Scientist: The target is phycocyanin from Cyanophyceae, with this sequence: MFLKSEDLVNRIKDPSIEGEFLENLASLSRQESFMLINEILGDRNALVRRFGLSLIKKINWNKDELLAFMEKGLLLRHPSEIRYWYEAIAPQLGFELILDLMETYIEKDPDVLQRAWYYLDLMIRSRFENLADRLKLIQTKFREKNGREVWALNQSAIISE

The starting minibinder is: DPIEEIIEKIKNLTPEEKKELKEQFPDVDEFLENYDEEDEKQSEAIDKLFLIVIKILYKRFNQ

Here is the predicted structure of the unmutated complex.
């Protein structure tokens, strides 16, 4: 019925739209569903992207699909939105694999990481303490390789909030 | 939701930090008053504003 993100913009606030989309996805092959979600996730409209992330949370995905979604979010370079990508994807994928992916960007494209640090650091320190040392090592490598600071708040700023 | 977080962070900036913000984003007050989450052009502006604000806060706690 409606298979394009352009139609979604006009209906984004309709409470029935999520159910209609989930039914539409159920009628598609796995590959078609993956491609449609990727199209929605790449929409120019932030509300449409957010809707796509809500759909991700409602479907079981394999590891490769989740890594592809996570990489798409990183490459969009939206520092104000990347936390919603972590929130949608990490429950199924895990932050261990997200950190593996992000570490490859130290060499590949450090600007991707600079736009992702703030929320990543905040979430790992508050909810995933077991990964804090790993994150510090990745951030240290980033500083050494790129001669750049990591734009995340220091420990005392995080605590005072 | 990003706009609400940014507004709260701006509210908590010192007067000198707010001056620095306005130097880098002169029309910030007008932008915030007229923010329309459905306007595709505003995504780039909100991201730029976000980076300016977190860099200002970063300097406060790392100088």
């Amino acid at each position: 019925m409606f298979l394009k993100s352009e139609d979604l913009v006009n209906r984004i606030k309709d409470p029935s739209i999520e159910g209609e989309f989930l039914e539409n996805l159920a009628s598609l092959s796995r590959q078609e569903s993956f491609m449609l979600i990727n199209e929605i996730l790449g929409d120019r409209n932030a509300l449409v992207r957010r809707f796509g992330l809500s759909l991700i949370k409602k479907i079981n995905w394999n590891k490769d699909e989740l890594l592809a979604f996570m990489e798409k979010g990183l490459l969009l370079r939206h520092p104000s939105e990347i936390r919603y990508w972590y929130e949608a994807i990490a429950p199924q994928l895990g932050f261990e694999l997200i950190l593996d992916l992000m570490e490859t960007y130290i060499e590949k494209d450090p600007d991707v990481l600079q736009r992702a640090w703030y929320y990543l650091d905040l979430m790992i320190r508050s909810r995933f303490e077991n990964l804090a040392d790993r994150l510090k090592l990745i951030q240290t490598k980033f500083r050494e390789k790129n001669g750049r600071e990591v734009w995340a708040l220091n420990q005392s700023a995080i605590i005072s909030e | 939701d990003p706009i609400e977080e940014i507004i709260e962070k701006i509210k908590n900036l010192t007067p000198e930090e707010k001056k620095e913000l306005k130097e880098q984003f002169p029309d910030v007050d007008e932008f915030l008053e007229n923010y329309d989450e459905e306007d595709e052009k505003q995504s780039e502006a909100i991201d730029k504003l976000f980076l300016i604000v977190i860099k200002i806060l970063y300097k406060r706690f790392n100088q």

The structures here are modeled, so every effect on binding is a prediction rather than a measurement.

What do the binder mutations E5L and L51I do?

Colleague: They are predicted to be severely damaging. In the binder's first helix, Glu5 forms a salt bridge with target Arg83 and a hydrogen bond to Tyr119, whereas leucine merely rests against Tyr119. In helix 4, Leu51 touches target Pro79, Arg115 and Trp151, but isoleucine reaches only Pro79. Either loss could matter, and the starting design remains the baseline.

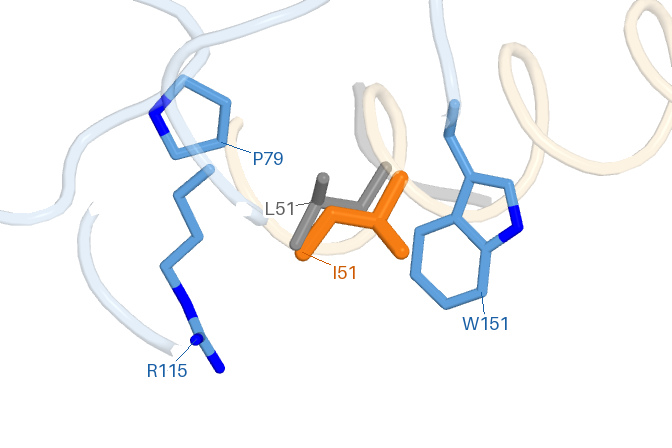
L51I beside target Pro79, Arg115 and Trp151, with the old side chain gray, the new one orange and target residues blue. Here and below, any dashes link polar atoms that lie close in one sampled model; the text counts only contacts that most of the models share.

Scientist: What about F50V with K55R, both in helix 4?

Colleague: That mutant is predicted to be damaging. Phe50 spans target Pro79, Ser80, Tyr118 and Tyr119, and the smaller valine misses both tyrosines. Arg55 lies against target Trp151 as lysine does, so the lost aromatic packing is the likelier cause.

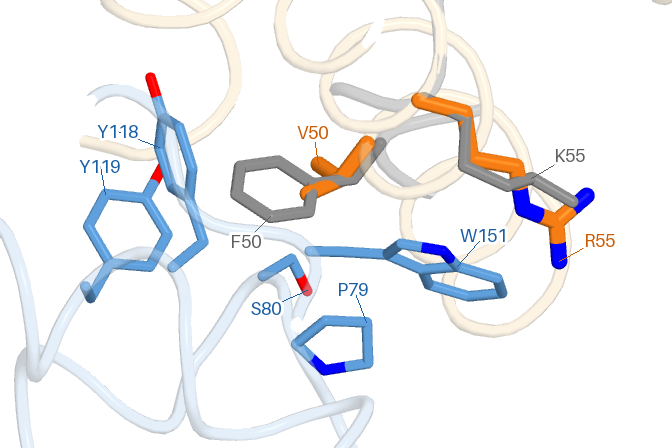
F50V and K55R with target Pro79, Ser80, Tyr118, Tyr119 and Trp151.

Scientist: And E5R with K55V?

Colleague: The prediction is that they are highly damaging. Arg5 finds a salt bridge with target Glu161, but puts a positive charge beside Arg83, the glutamate's former partner. Val55 still touches target Trp151, which suggests that repulsion at position 5 is the larger problem.

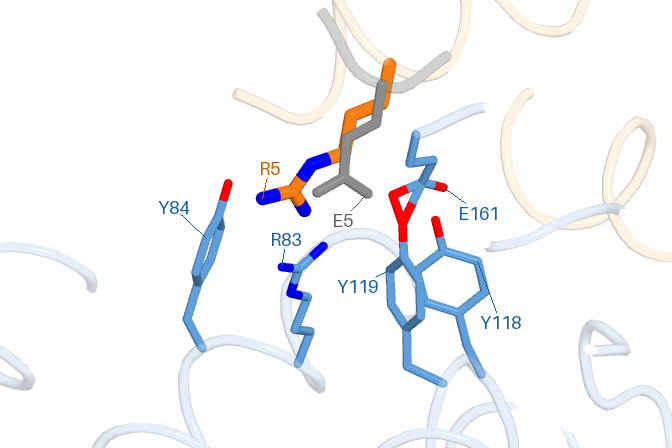
E5R near target Arg83, Tyr119 and Glu161.

Scientist: How does D47S with F50L fare?

Colleague: It is predicted to be very damaging, with no reliable binding pose. In the baseline, Asp47 in helix 4 hydrogen-bonds to target His78 and Ser80, while Phe50 covers the neighboring Pro79 and tyrosines. Shrinking both may undermine a central anchor, though the new contacts are unknown.

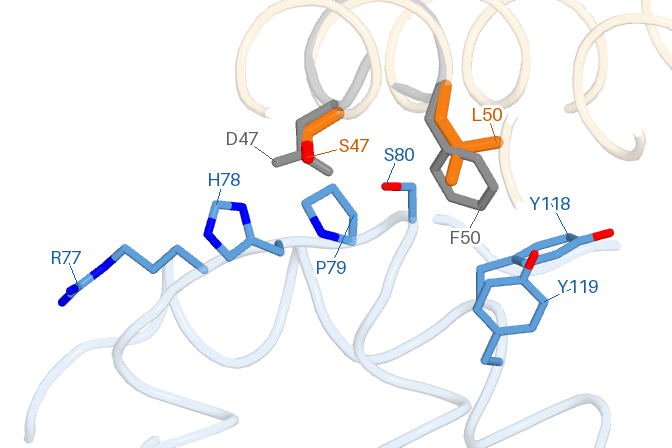
D47S and F50L overlaid on the baseline pose, near target His78, Pro79, Ser80 and Tyr118.

Scientist: Farther along that helix, what about K55S and Y58K?

Colleague: These too are predicted to be severely damaging, and the binder's placement is again uncertain. Lys55 and Tyr58 both lie against target Trp151, with Tyr58 also touching Glu149. A short serine and a flexible lysine probably make a poor cover for the tryptophan's broad ring.

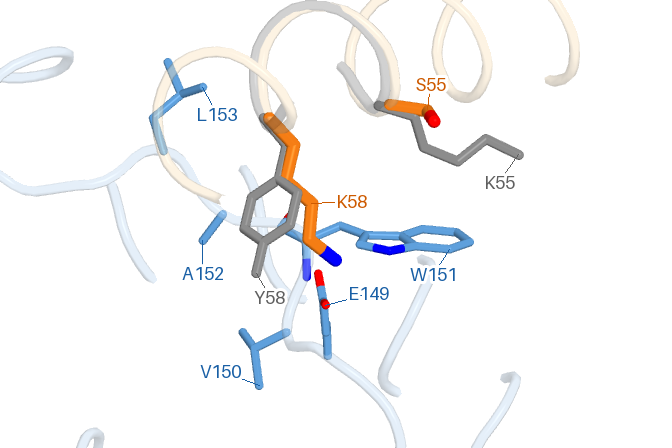
K55S and Y58K superimposed on the baseline pose, by target Glu149 and Trp151.

Scientist: What happens with E5D and K9L in helix 1?

Colleague: This pair is predicted to be advantageous and becomes the baseline. Asp5 keeps the salt bridge to target Arg83, and its hydrogen bond goes to Tyr84 instead of Tyr119. Leu9 gives up lysine's hydrogen bond and packing with target Tyr118 for a hydrophobic contact with Ile158. Elsewhere, binder Glu37 gains a salt bridge with target Arg50. Neither mutation can be credited alone.

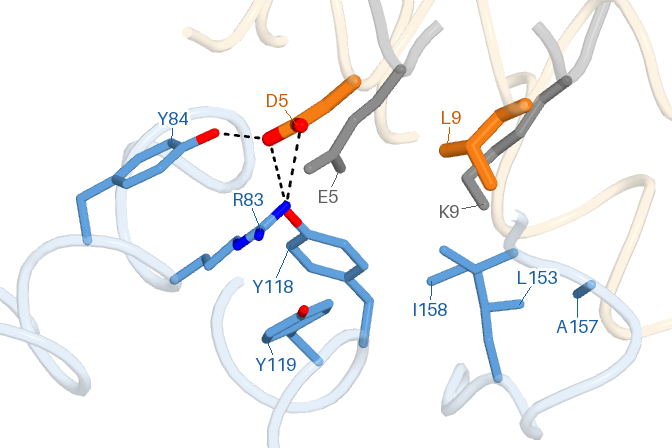
E5D and K9L among target Arg83, Tyr84, Tyr118, Tyr119 and Ile158.

Scientist: From there, how about D5I, E38R and I54V?

Colleague: Together they are predicted to be strongly damaging. Ile5 only grazes target Arg83 and Tyr84, losing the polar bonds. Arg38, in a binder loop, keeps glutamate's contact with target Leu47 and adds Val9 and a backbone hydrogen bond to Asn45. Val54 in helix 4 retains target Tyr118 and Trp151 and adds Leu153. Losing the acid at position 5 seems the best explanation, consistent with the leucine and arginine mutants.

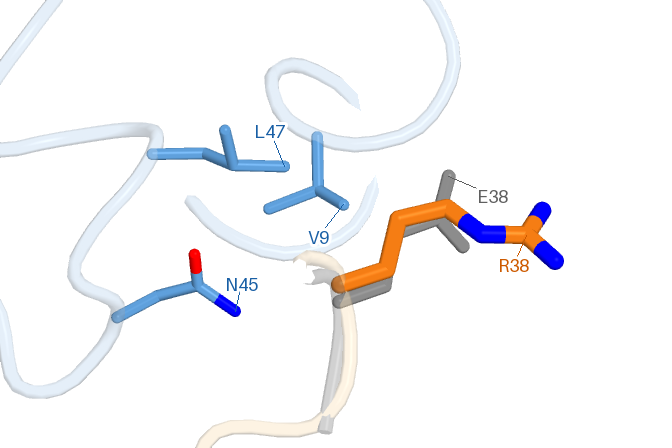
E38R beside target Val9, Asn45 and Leu47.

Scientist: What do L9I and F61H do?

Colleague: They are predicted to be very damaging. Ile9 loses leucine's contact with target Ile158, perhaps because it branches closer to the backbone. At the end of helix 4, His61 keeps phenylalanine's contacts with target Ser156 and Ala157, and adds hydrogen bonds to Asn154 and the Ala157 backbone. Those bonds may not repay the cost of pulling polar groups out of water.

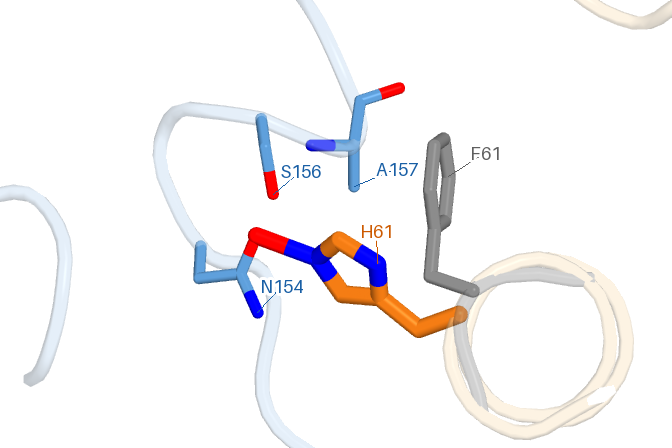
F61H with target Asn154, Ser156 and Ala157.

Scientist: And the combination L9M, E37S and I46V?

Colleague: That mutant is also predicted to be highly damaging. Met9 touches target Ala157 instead of Ile158. Ser37, in the loop, loses glutamate's packing on target Leu47 and its salt bridge with Arg50. Position 46 in helix 4 only brushes target Ser80 with either residue, so the other changes are the more visible suspects.

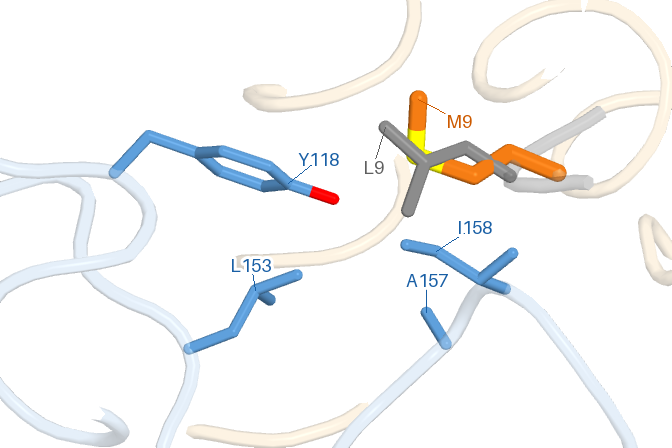
L9M near target Ala157 and Ile158.

Scientist: How about I3F with F61M?

Colleague: The predicted effect is advantageous, and both carry into the baseline. Position 3 in helix 1 has no lasting target contact before or after. Met61 keeps target Ala157 and trades Ser156 for Leu153 and Asn154, while binder Asn12 gains a hydrogen bond to the target's Ile158 backbone. Flexible, nonpolar methionine may fit this patch better, though Phe3 could contribute indirectly.

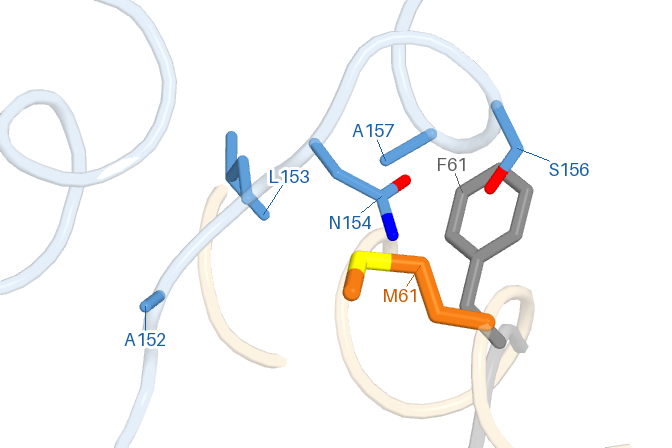
F61M among target Leu153, Asn154, Ser156 and Ala157.

Scientist: What comes of D1S and E37P?

Colleague: They are predicted to be tolerated, with about the same result, so the baseline stays. The binder's first residue still hydrogen-bonds to target Tyr84 through its backbone, which needs no particular side chain. Pro37 retains target Leu47 but cannot pair with Arg50, suggesting that this salt bridge is dispensable.

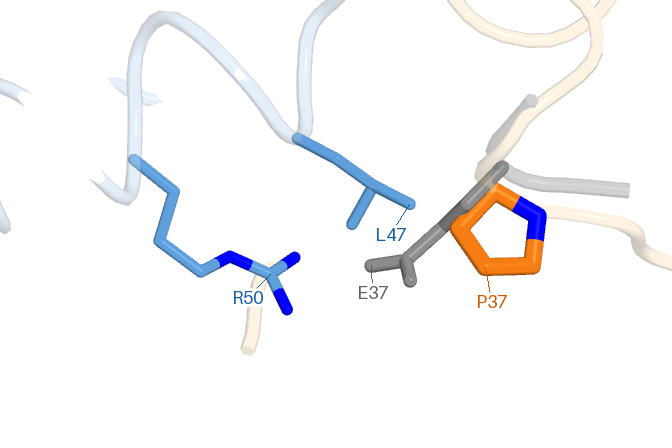
E37P beside target Leu47 and Arg50.

Scientist: And E37A with S43L?

Colleague: This pair is predicted to be neutral and is not kept. Ala37 likewise holds on to target Leu47 without the Arg50 salt bridge. In helix 4, Leu43 exchanges serine's hydrogen bond to target Arg49 for packing against His78, possibly an even trade.

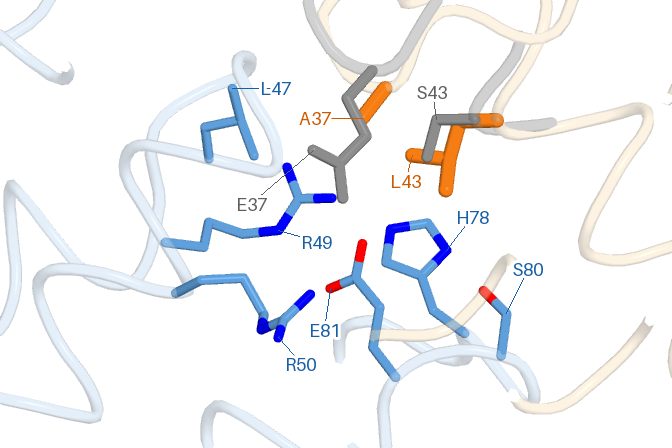
E37A and S43L with target Leu47, Arg49, Arg50 and His78.

Scientist: What about D1N and D47E?

Colleague: They are predicted to be tolerated, with no real gain, leaving the baseline as it is. Asn1 loses the backbone bond to target Tyr84. Glu47 still hydrogen-bonds to target Ser80 and packs against His78 and Pro79. It swaps the His78 hydrogen bond for one to the Glu81 backbone, while approaching that residue's negative charge. Either acid apparently suits this site.

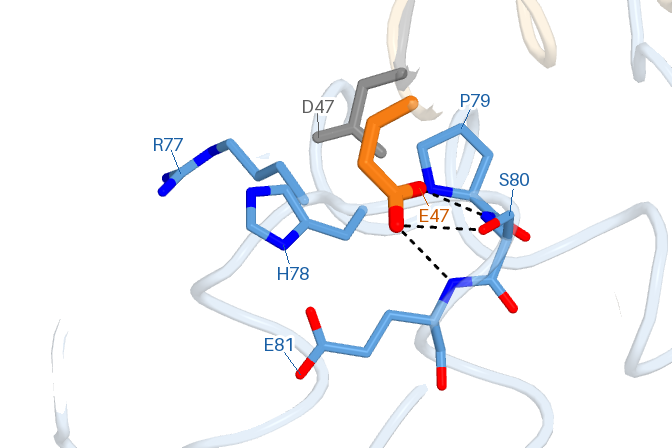
D47E against target His78, Pro79, Ser80 and Glu81.

Scientist: How do S43Q and I54F turn out?

Colleague: They are predicted to be damaging. Gln43 keeps the hydrogen bond to target Arg49, adds one to Ser80 and touches His78. Phe54 retains target Tyr118 and reaches Tyr119 and Leu153, but leaves Trp151, while binder Phe50 loses target Tyr118. The larger ring may disturb its neighbor's packing.

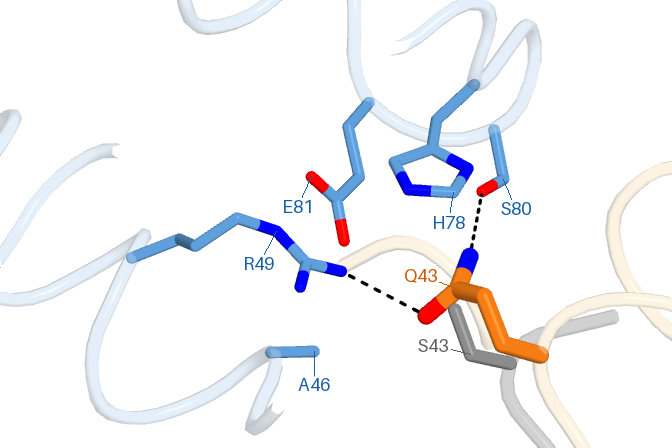
S43Q near target Arg49, His78 and Ser80.

Scientist: What does Y58M with R60D do?

Colleague: It is predicted to be severely damaging. Tyr58 covers target Glu149, Val150 and Trp151, whereas methionine touches only Trp151. Nearby in helix 4, Arg60 just skims target Ser156 and Ala157, and aspartate makes no persistent contact. The missing ring is a plausible cause, though the charge reversal may also count.

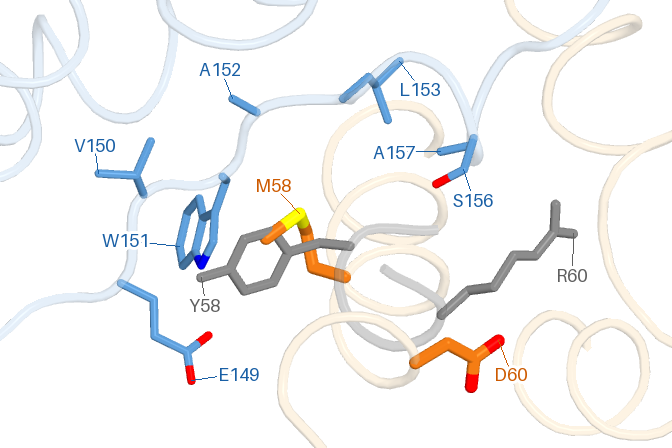
Y58M and R60D with target Glu149, Val150, Trp151, Ser156 and Ala157.

Scientist: And D1S, S43V and I46L together?

Colleague: This mutant is predicted to be advantageous and becomes the baseline. Ser1 preserves the backbone bond to target Tyr84. Val43 gives up the hydrogen bond to target Arg49 and touches its surroundings only lightly, while Leu46 packs against target Ser80, which isoleucine hardly reaches. Binder Glu38 also gains a hydrogen bond to target Asn45. A closer fit around Ser80 may help, but the individual contributions are unresolved.

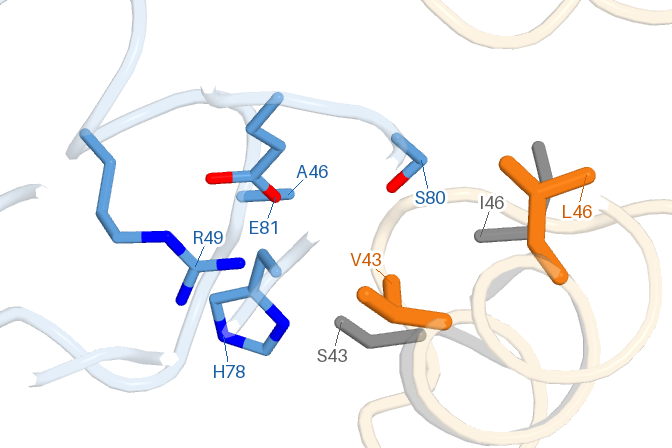
S43V and I46L near target Arg49, His78 and Ser80.

Scientist: What about N12D with Y58L?

Colleague: The pair is predicted to be strongly damaging. In helix 1, Asp12 loses asparagine's faint contact with target Ala157 through Ser160. Leu58 touches target Trp151 and Leu153 but abandons Glu149 and Val150. As with lysine and methionine, the result suggests that tyrosine's broad ring is hard to replace.

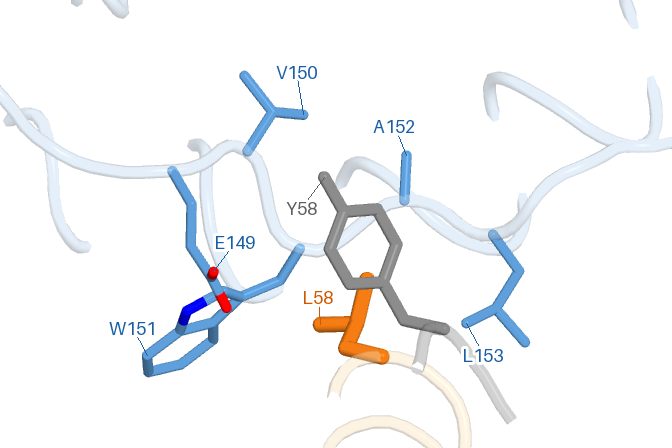
Y58L beside target Glu149, Val150, Trp151 and Leu153.

Scientist: And P2M with L9Y in helix 1?

Colleague: They are predicted to be highly damaging, and the binder shifts. Pro2 sits against target Ser80 and Tyr84, whereas Met2 leaves Tyr84 for Pro79 and Tyr119. Tyr9 hydrogen-bonds to target Tyr118 and packs against Tyr118, Leu153 and Ile158, which leucine only brushes in this baseline. However, binder Asp5 loses its salt bridge with target Arg83, so the bulkier residues may pull the helix off that anchor.

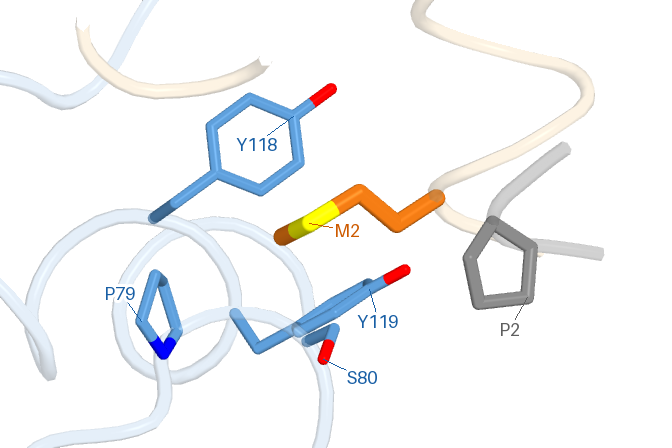
P2M with the old binder overlaid on the new pose, near target Pro79, Ser80 and Tyr119.

Scientist: Which design is best overall?

Colleague: The one carrying D1S, I3F, E5D, K9L, S43V, I46L and F61M, which is predicted to bind far better than the start, with a confidently modeled interface. Its sequence is: SPFEDIIELIKNLTPEEKKELKEQFPDVDEFLENYDEEDEKQVEALDKLFLIVIKILYKRMNQ

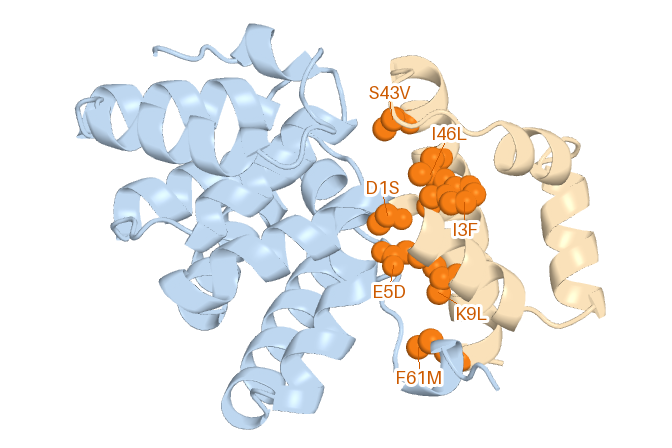
The final complex, with the target pale blue, the binder pale orange and side chains that differ from the start as orange spheres.

Scientist: So what does this target want from a binder?

Colleague: The predictions favor an acid at binder position 5 facing target Arg83, and another at 47 hydrogen-bonding to target Ser80. Along helix 4, they favor binder Phe50 over target Pro79 and Tyr118, Ile54 against target Tyr118 and Trp151, and Tyr58 across target Glu149 to Trp151. The best design also keeps Pro2, Leu51 and Lys55, and has nonpolar Leu9, Leu46 and Met61. Binder positions 1, 37 and 43 appear more permissive.

Since the mutations come in groups, each preference is an inference. The predictions argue against hydrophobic or positive residues at binder position 5, losing the rings at 50 and 58, and replacing Leu9 with isoleucine, methionine or tyrosine. They favor preserving these anchors over adding hydrogen bonds at their expense.